Target, a bacterial GlcG/HbpS family heme-binding protein: MTLTLNDADRIADGCIAKARELGLQPLTVVILDAGAHYLVLKREDGAGFLRHQMAHAKAFGALGFGKGTRFFAEQSARNPQVVANMIAAIDGELFPSPGGVLVLDAEGRVAGAIGVSGDLGDRDEAAALGGIEAAGFAAATGGSA

Starting minibinder: SLSPEERRAKMVAMAQFFYYMKKAEPVTREQIRSFVRFFMPDATPEDIQTFLDTLRELGADEAVVRLFEEVAREVLG

Predicted structure:
């Protein structure tokens, strides 16, 4: 299955609610469906000018590789030039920081992805997880089990 | 508007990324499908050949190379 607009709205609102609970910097949230179509872009008041590009790259890169962006954050430390060259090759459509999370349906299939930017990557990811969980979906961050 | 050299360099970079990121994990058809669909939607047969040649040069298992080729053909038509 793939995320609907209604699903994406619930996830995004839950993400922002979690961010306010945790006292995060203003966030930008992008949600893509399983085909990488935009469903939601929400920018909190005061969020940085180009955070939508970073949020998109987190969501899109996660879909393209099938791993949440925490995976790439870990790999950047081990293979920095390989990761940098890939990012250049795909015109920045992957951002190797936590905050890009796969949204999974009840059968564990990828239904879409959320990308969050505005605070530290770990905190962006925590807000994303809060939104996904509140909407009743499972998440894959790409981190080590 | 990319030159042939730039296209080759992009394919080499993507193949290196695929190889090193998947080195410790099984490669599945679905992972290849997503990679091709989202990162290489406009790849030509020559682009795919560059990618596959790079995987072979890096020492990728021939089974993986053939699986990538098969799935890329399915995705790109």
């Amino acid at each position: 299955m793939t995320l609907t607009l209604n699903d994406a709205d619930r996830i995004a609102d839950g993400c922002i609610a979690k961010a306010r609970e945790l006292g995060l910097q203003p966030l930008t949230v992008v949600i893509l469906d399983a085909g990488a179509h935009y469903l939601v872009l929400k920018r909190e008041d005061g969020a940085g000018f180009l955070r939508h590009q970073m949020a998109h790259a987190k969501a899109f890169g996660a879909l393209g590789f099938g791993k949440g962006t925490r995976f790439f954050a870990e790999q950047s430390a081990r293979n920095p030039q390989v990761v940098a060259n890939m990012i250049a090759a795909i015109d920045g459509e992957l951002f190797p920081s936590p905050g890009g999370v796969l949204v999974l349906d009840a059968e564990g299939r990828v239904a879409g992805a959320i990308g969050v930017s505005g605070d530290l990557g770990d905190r962006d990811e925590a807000a994303a997880l809060g939104g996904i969980e509140a909407a009743g979906f499972a998440a894959a961050t790409g981190g080590s089990a | 508007s990319l030159s042939p050299e730039e296209r080759r360099a992009k394919m080499v970079a993507m193949a290196q990324f695929f190889y090193y990121m998947k080195k410790a994990e099984p490669v599945t058809r679905e992972q290849i499908r997503s990679f091709v669909r989202f990162f290489m939607p406009d790849a030509t047969p020559e682009d795919i050949q560059t990618f596959l040649d790079t995987l072979r040069e890096l020492g990728a298992d021939e089974a993986v190379v053939r699986l990538f080729e098969e799935v890329a053909r399915e995705v790109l038509g």

All structures and outcomes were computed rather than measured, with each effect inferred from how the predicted interfaces compared.

## Mutant 1

The binder received threonine in place of Tyr20, leucine in place of Lys22 and methionine in place of Phe38, and ranked far worse than the start. On the first helix, Thr20 only grazed target Val82, and Leu22 lost target Phe65. On the second, Met38 kept target Phe60, Leu63 and Gly64 but missed Gly35 and Ala36, which the ring had covered. The start remained the working design.

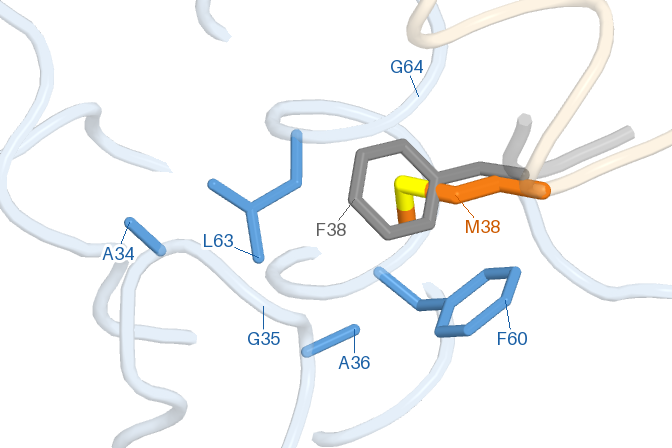
Methionine in place of binder Phe38, with the old side chain gray, the new one orange, and target residues including Ala36, Phe60 and Leu63 blue. Only one of the repeated predictions is pictured each time, with dashes for its possible hydrogen bonds; the text counts only contacts that most of the models share.

## Mutant 2

With methionine in place of Ala13, asparagine in place of Lys22 and aspartate in place of Ser34, the binder scored far below the working design. Met13 added target Ala89 to its contact with Asn85, and Asn22 still met target Phe65, so lost contacts did not explain the drop. Asp34, like the serine, only skirted target Leu63 and Gly64, where a negative charge near backbone carbonyls may have been costly.

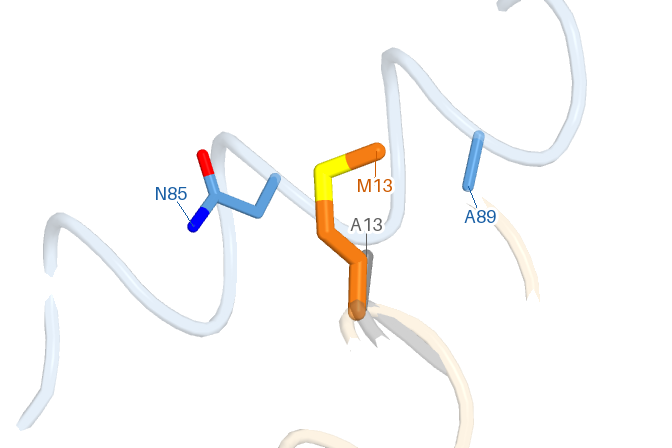
Methionine in place of binder Ala13, beside target Asn85 and Ala89.

## Mutant 3

Valine in place of binder Lys22 and serine in place of Phe39 had a strongly negative predicted effect. The mutant could not be placed reliably on the target. Phe39 had rested against target Phe60, Gly61, Gly64, Phe65, Met86 and Ile90, a nonpolar patch that a small polar serine would probably leave uncovered.

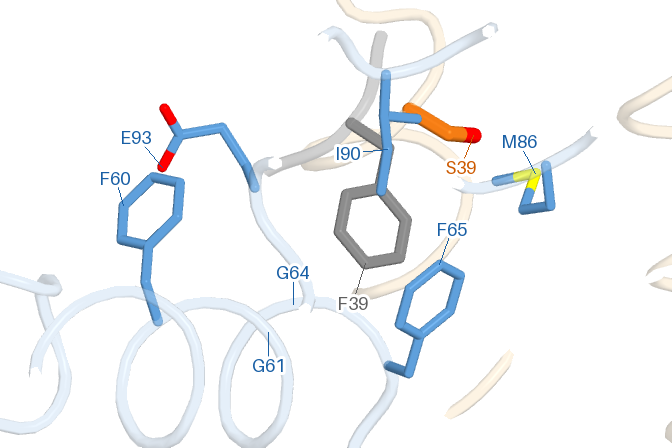
Serine in place of binder Phe39, with target Phe60, Phe65, Met86 and Ile90.

## Mutant 4

A binder with valine in place of Phe17 and methionine in place of Phe38 was far inferior by the score. Its position on the target was uncertain. Phe17 had reached from the first helix to target Phe65, Phe72, Val82, Val83 and Met86. Valine, shorter and less suited to a helix, was unlikely to span that surface, although the second replacement could also have been responsible.

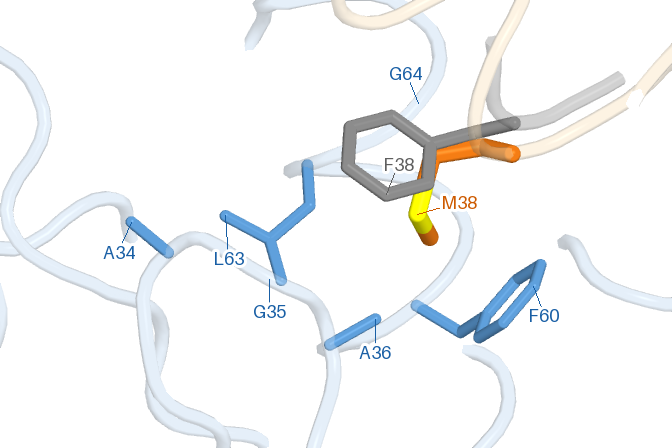
Methionine in place of binder Phe38, with target Ala36, Phe60 and Leu63.

## Mutant 5

Tryptophan in place of binder Phe35 and alanine in place of Arg37 were predicted to destabilize the complex greatly. Trp35 preserved the backbone hydrogen bond with target Gly64 and the contacts with Phe65 and Met86. Ala37 gave up a faint touch on target Ala34 and Gly35, while binder Met21 lost target Asn79 and binder Phe38 lost target Gly35. These modest changes hardly explained so large a drop; the bulkier ring may have fitted poorly.

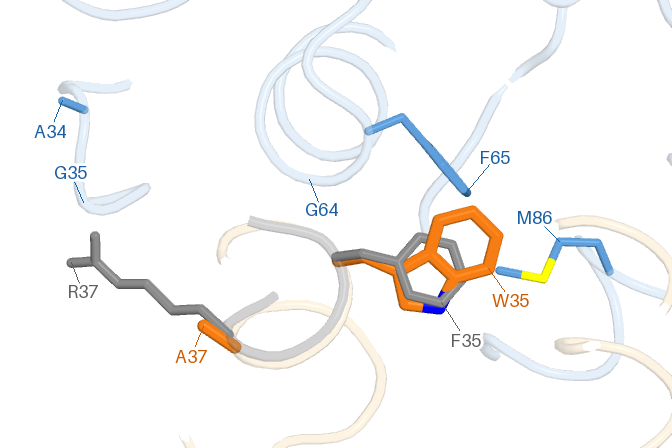
Tryptophan in place of binder Phe35 and alanine in place of Arg37, near target Gly35, Gly64, Phe65 and Met86.

## Mutant 6

This binder carried serine in place of Met21, asparagine in place of Ser34 and glutamine in place of Arg37, and it ranked worse. Met21 had lain against target Phe65, Phe71, Gln75 and Asn79. Serine kept both rings and hydrogen-bonded to Gln75, but lost Asn79. Binder Asn34 stayed marginal and Gln37 made no lasting contact. The new hydrogen bonds, including one from binder Lys22 to the target Phe65 backbone, apparently did not make up for the losses.

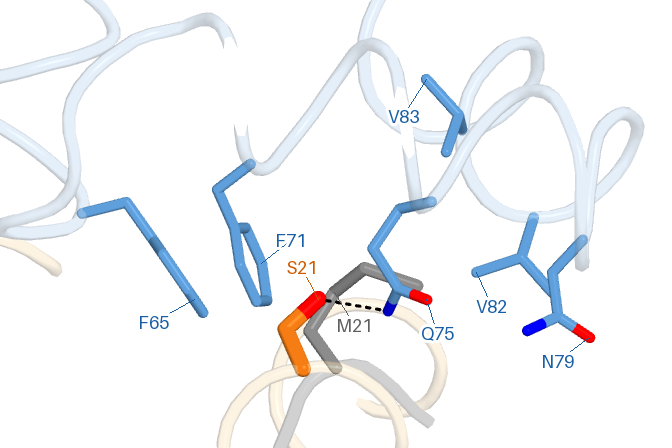
Serine in place of binder Met21, among target Phe65, Phe71, Gln75 and Asn79.

## Mutant 7

Arginine in place of Phe17, tyrosine in place of Met21 and leucine in place of Phe35 left the binder scoring far below the working design. No dependable arrangement of the complex emerged. Both phenylalanines had touched target Phe65 and Met86, and bringing a charge into that hydrophobic area was a plausible cost, though it was not tested separately.

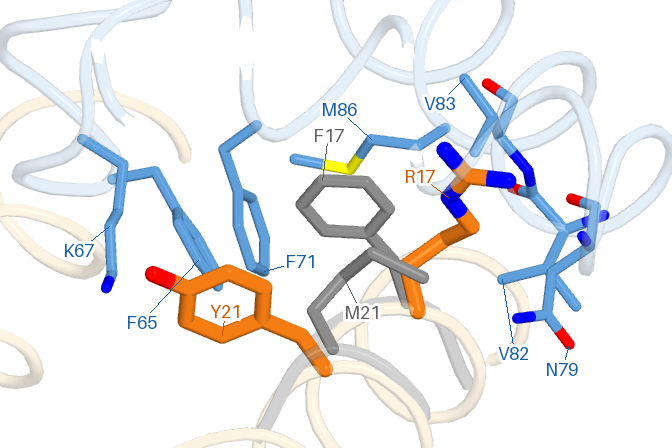
Arginine in place of binder Phe17 and tyrosine in place of Met21, overlaid on the working design's pose near target Phe65, Phe71, Val82 and Met86.

## Mutant 8

The predicted effect of tryptophan in place of binder Met14 and glutamine in place of Glu25 was strongly negative. The modelled complex was too uncertain to assign new contacts. Met14 had fitted against target Met86 and Ala89, where a rigid indole may have lacked room. Glu25, in the loop after the first helix, had formed a salt bridge with target Lys67 that neutral glutamine could not reproduce.

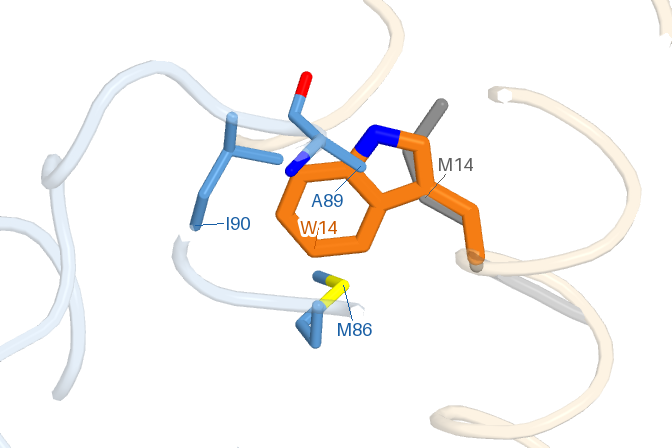
Tryptophan in place of binder Met14, overlaid on the working design's pose beside target Met86, Ala89 and Ile90.

## Mutant 9

With alanine in place of Arg37 and methionine in place of Phe38, the binder ranked far worse. It had no reliable placement. Arg37 had only brushed the target, whereas Phe38 had covered target Gly35, Ala36, Phe60, Leu63 and Gly64. Losing the ring therefore seemed the likelier cause, but neither replacement was tried alone.

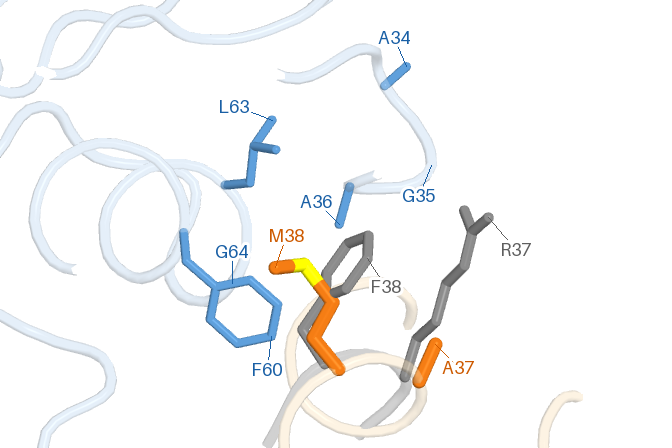
Methionine in place of binder Phe38 and alanine in place of Arg37, with target Ala34, Gly35, Phe60 and Leu63.

## Mutant 10

The binder took glycine in place of Lys22, proline in place of Glu25 and tryptophan in place of Phe39, and scored above the working design. Trp39 covered the same nonpolar target patch as the phenylalanine. Gly22 largely withdrew from target Phe65, and Pro25 gave up the salt bridge with target Lys67.

Elsewhere, binder Gln31 gained a hydrogen bond to the target Phe65 backbone, and binder Phe17 exchanged target Val83 for Leu94. Contact with target Asn79 passed from binder Met21 to Tyr20. No single replacement could be credited, and all three entered the working design.

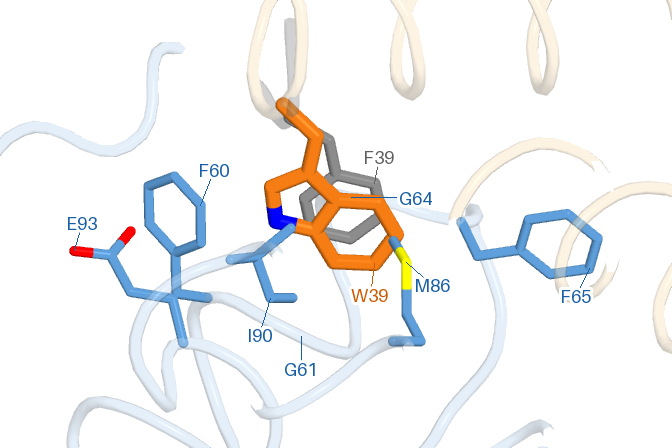
Tryptophan in place of binder Phe39, against target Phe60, Phe65, Met86 and Ile90.

## Mutant 11

Restoring phenylalanine in place of binder Trp39 left the ranking about the same. The smaller ring kept target Phe60, Gly64, Met86 and Ile90 while losing Gly61 and Phe65. This suggested that tryptophan had contributed little to the preceding gain. The working design kept Trp39.

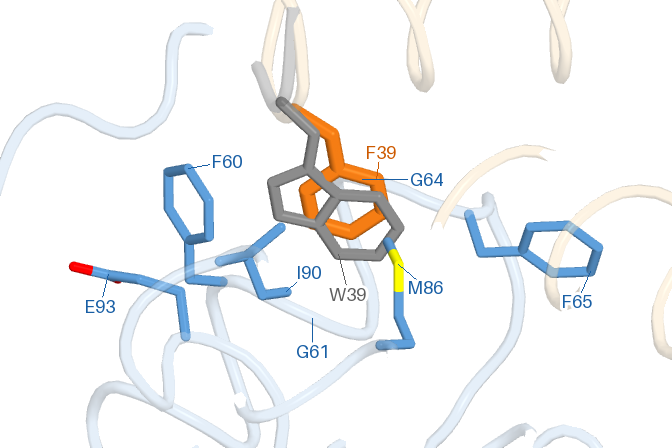
Phenylalanine in place of binder Trp39, with target Phe60, Gly64, Met86 and Ile90.

## Mutant 12

Glutamine in place of Tyr20 and tyrosine in place of Gly22 made the binder inferior by the score. Gln20 held target Val82 but lost Asn79. Tyr22 leaned on target Lys67 and hydrogen-bonded to the Phe65 backbone, yet binder Ala13, Phe17 and Met21 lost target Asn85, Leu94 and Phe65, respectively. A large side chain at position 22 may have shifted the first helix.

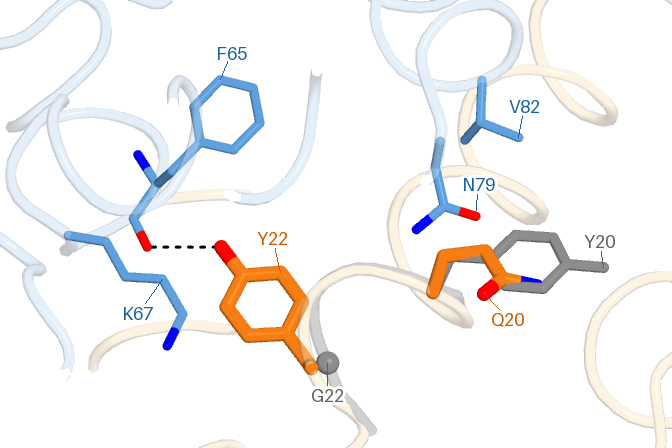
Glutamine in place of binder Tyr20 and tyrosine in place of Gly22, near target Phe65, Lys67, Asn79 and Val82.

## Mutant 13

Tyrosine in place of binder Trp39 had an essentially neutral predicted effect. It lost target Gly61 and Phe65 but reached Glu93, hydrogen-bonding to its backbone, and binder Met14 picked up target Ile90. All three aromatic residues thus appeared to serve about equally in this background, and Trp39 stayed.

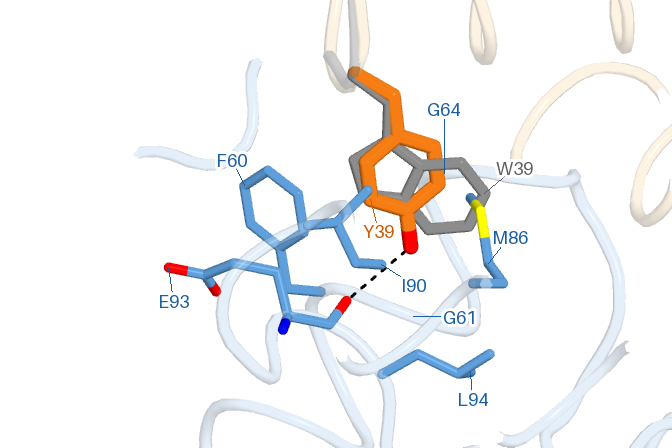
Tyrosine in place of binder Trp39, beside target Phe60, Met86, Ile90 and Glu93.

## Mutant 14

Glutamate in place of binder Pro25 was predicted to stabilize the complex. Where proline had only grazed target Lys67, glutamate restored the salt bridge, and both it and binder Ala24 met target Phe71. Charge pairing, perhaps helped by a less constrained loop, probably accounted for the gain. Together with mutant 11, this pointed indirectly to Gly22 as the useful part of mutant 10. Glu25 was carried forward.

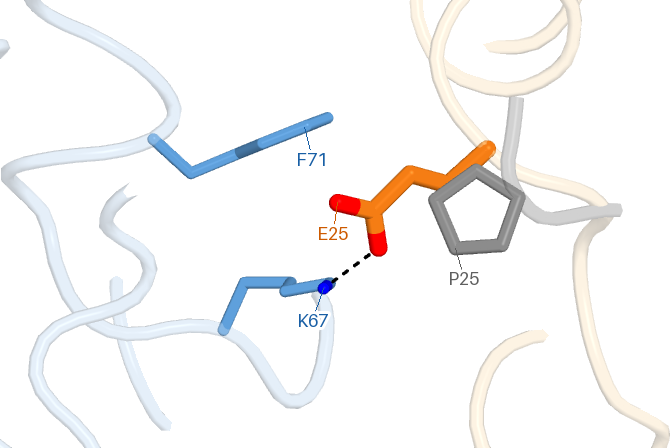
Glutamate in place of binder Pro25, with target Lys67 and Phe71.

## Mutant 15

A binder with methionine in place of both Phe35 and Trp39 scored far below the working design. Met35 kept the backbone hydrogen bond with target Gly64 and the contact with Phe65, but neither methionine reached target Met86. Met39 also lost target Gly61 and Leu94. Flexible nonpolar chains seemed a poor substitute for this pair of broad rings.

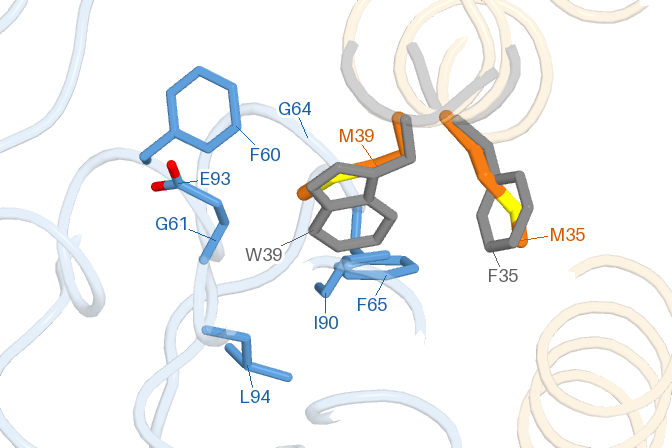
Methionine in place of binder Phe35 and Trp39, near target Phe60, Gly64, Phe65 and Ile90.

## Mutant 16

Glutamate in place of binder Gln31, with phenylalanine in place of Trp39, ranked far worse. On the second helix, Glu31 traded a hydrogen bond to the target Phe65 backbone for a salt bridge with Lys67. Phe39 lost target Gly61 and Leu94. Since phenylalanine had been tolerated in mutant 11, suspicion fell on Glu31, which lacked the amide hydrogen-bond donor and may have competed with binder Glu25 for the same lysine.

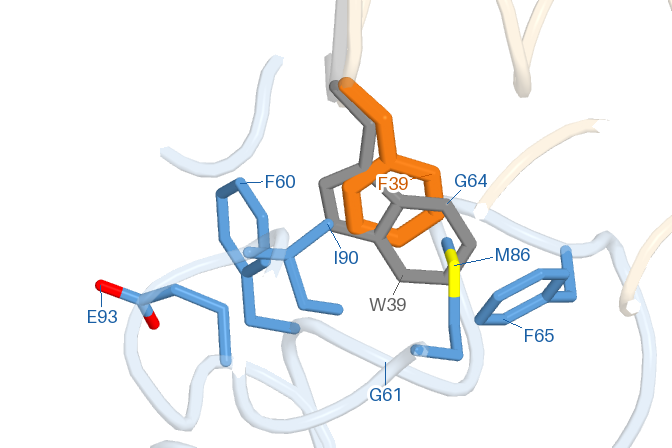
Phenylalanine in place of binder Trp39, among target Phe60, Phe65, Met86 and Ile90.

## Mutant 17

Valine in place of binder Phe38 and phenylalanine in place of Trp39 were predicted to destabilize the complex severely. Val38 retained target Phe60 and Gly64 but fell short of Gly35, Ala36 and Leu63. Phe39 covered less than tryptophan had, and binder Gln31 lost its hydrogen bond to target Phe65. Given the earlier tolerance of Phe39, the shortened side chain at position 38 was the more probable cause.

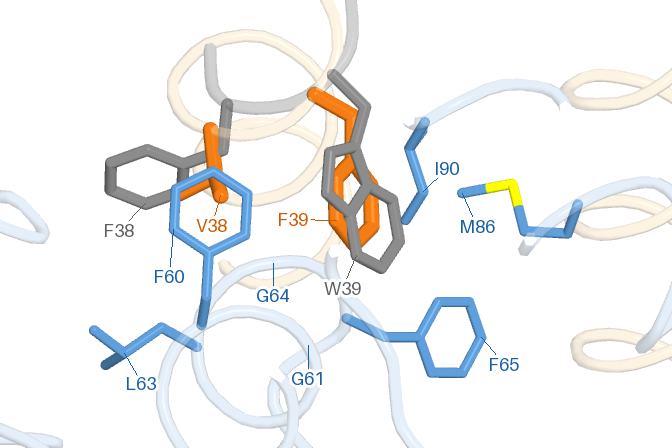
Valine in place of binder Phe38 and phenylalanine in place of Trp39, with target Phe60, Leu63, Gly64 and Met86.

## Mutant 18

With valine in place of Tyr20 and phenylalanine in place of Val27, the binder was superior by the score. Val20 maintained contact with target Asn79 and Val82 despite its smaller size. In the loop, Val27 had scarcely reached target Phe65, whereas Phe27 lay against Lys67, possibly along the nonpolar part of that side chain.

Binder Met14 gained target Ala89, and binder Phe17 gained target Phe65 and Val83. Meanwhile, binder Met21 and Gln31 lost their links to target Phe65, and binder Phe38 lost target Gly35. Either replacement could have produced the improvement, and both joined the working design.

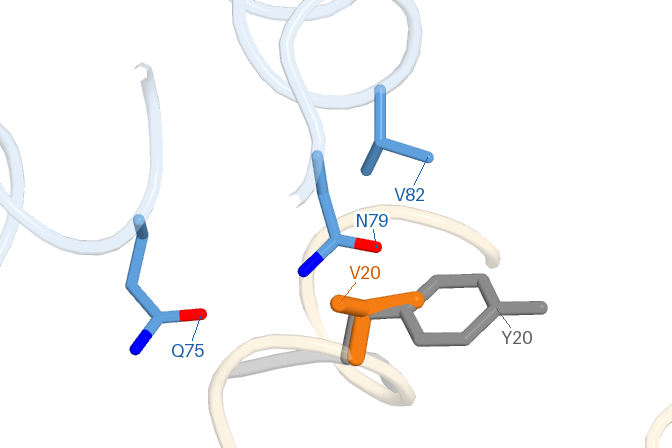
Valine in place of binder Tyr20, beside target Gln75, Asn79 and Val82.

## Mutant 19

Arginine in place of binder Gln16, proline in place of Phe27 and alanine in place of Ser34 had a strongly negative predicted effect. Position 16 remained at the fringe of target Val82. Pro27 lost target Lys67, and Ala34 touched target Gly64 but lacked the hydroxyl for serine's hydrogen bonds to the Leu63 and Gly64 backbone. Binder Ala24 and Glu25 also left target Phe71, and Glu25 lost its backbone hydrogen bond to target Lys67, suggesting that proline had reshaped the loop. None of these replacements was kept.

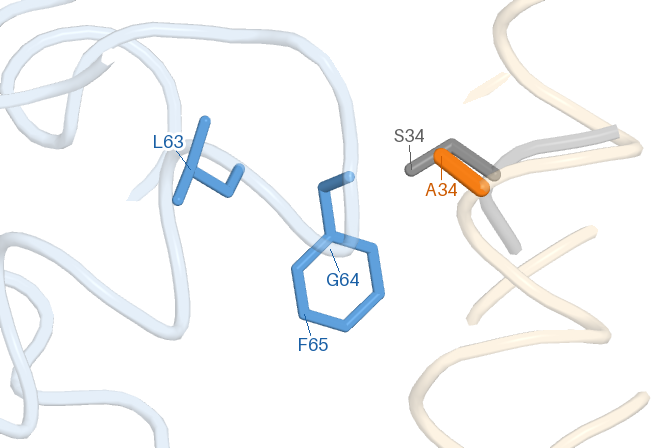
Alanine in place of binder Ser34, next to target Leu63, Gly64 and Phe65.

## The final design

Mutant 18 was the best design overall and ranked far better than the start. It carried valine in place of Tyr20, glycine in place of Lys22, phenylalanine in place of Val27 and tryptophan in place of Phe39, and its interface was predicted with confidence.

Final sequence: SLSPEERRAKMVAMAQFFYVMGKAEPFTREQIRSFVRFWMPDATPEDIQTFLDTLRELGADEAVVRLFEEVAREVLG

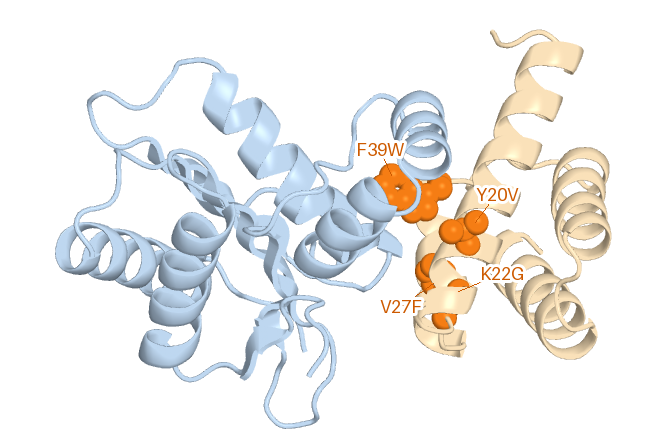
The whole final complex, with the target pale blue, the binder pale orange and the side chains that differ from the start as orange spheres.

## What the predictions favored

The predictions favored an aromatic binder face over the target's hydrophobic surface around Phe60, Phe65 and Met86. Binder Phe17, Phe35, Phe38 and position 39 carried this face, flanked by Met14 and Met21. Phenylalanine, tyrosine and tryptophan scored alike at 39 when compared directly. Every mutant that altered Phe17, Phe35 or Phe38 ranked far worse, although each also contained another replacement.

Around that core, the favored binder had glutamate at 25 to pair with target Lys67, and the neutral hydrogen-bond donors Gln31 and Ser34 facing the target backbone from Leu63 to Gly66. Binder Val20 and Phe27 were favored as a pair, and Gly22 had indirect support.

The predictions argued against small, polar or flexible substitutes for the binder's core rings, and against proline at 25. With less certainty, because the replacements came in groups, they also disfavored tryptophan at 14 or 35, acidic side chains at 31 or 34, and proline at 27.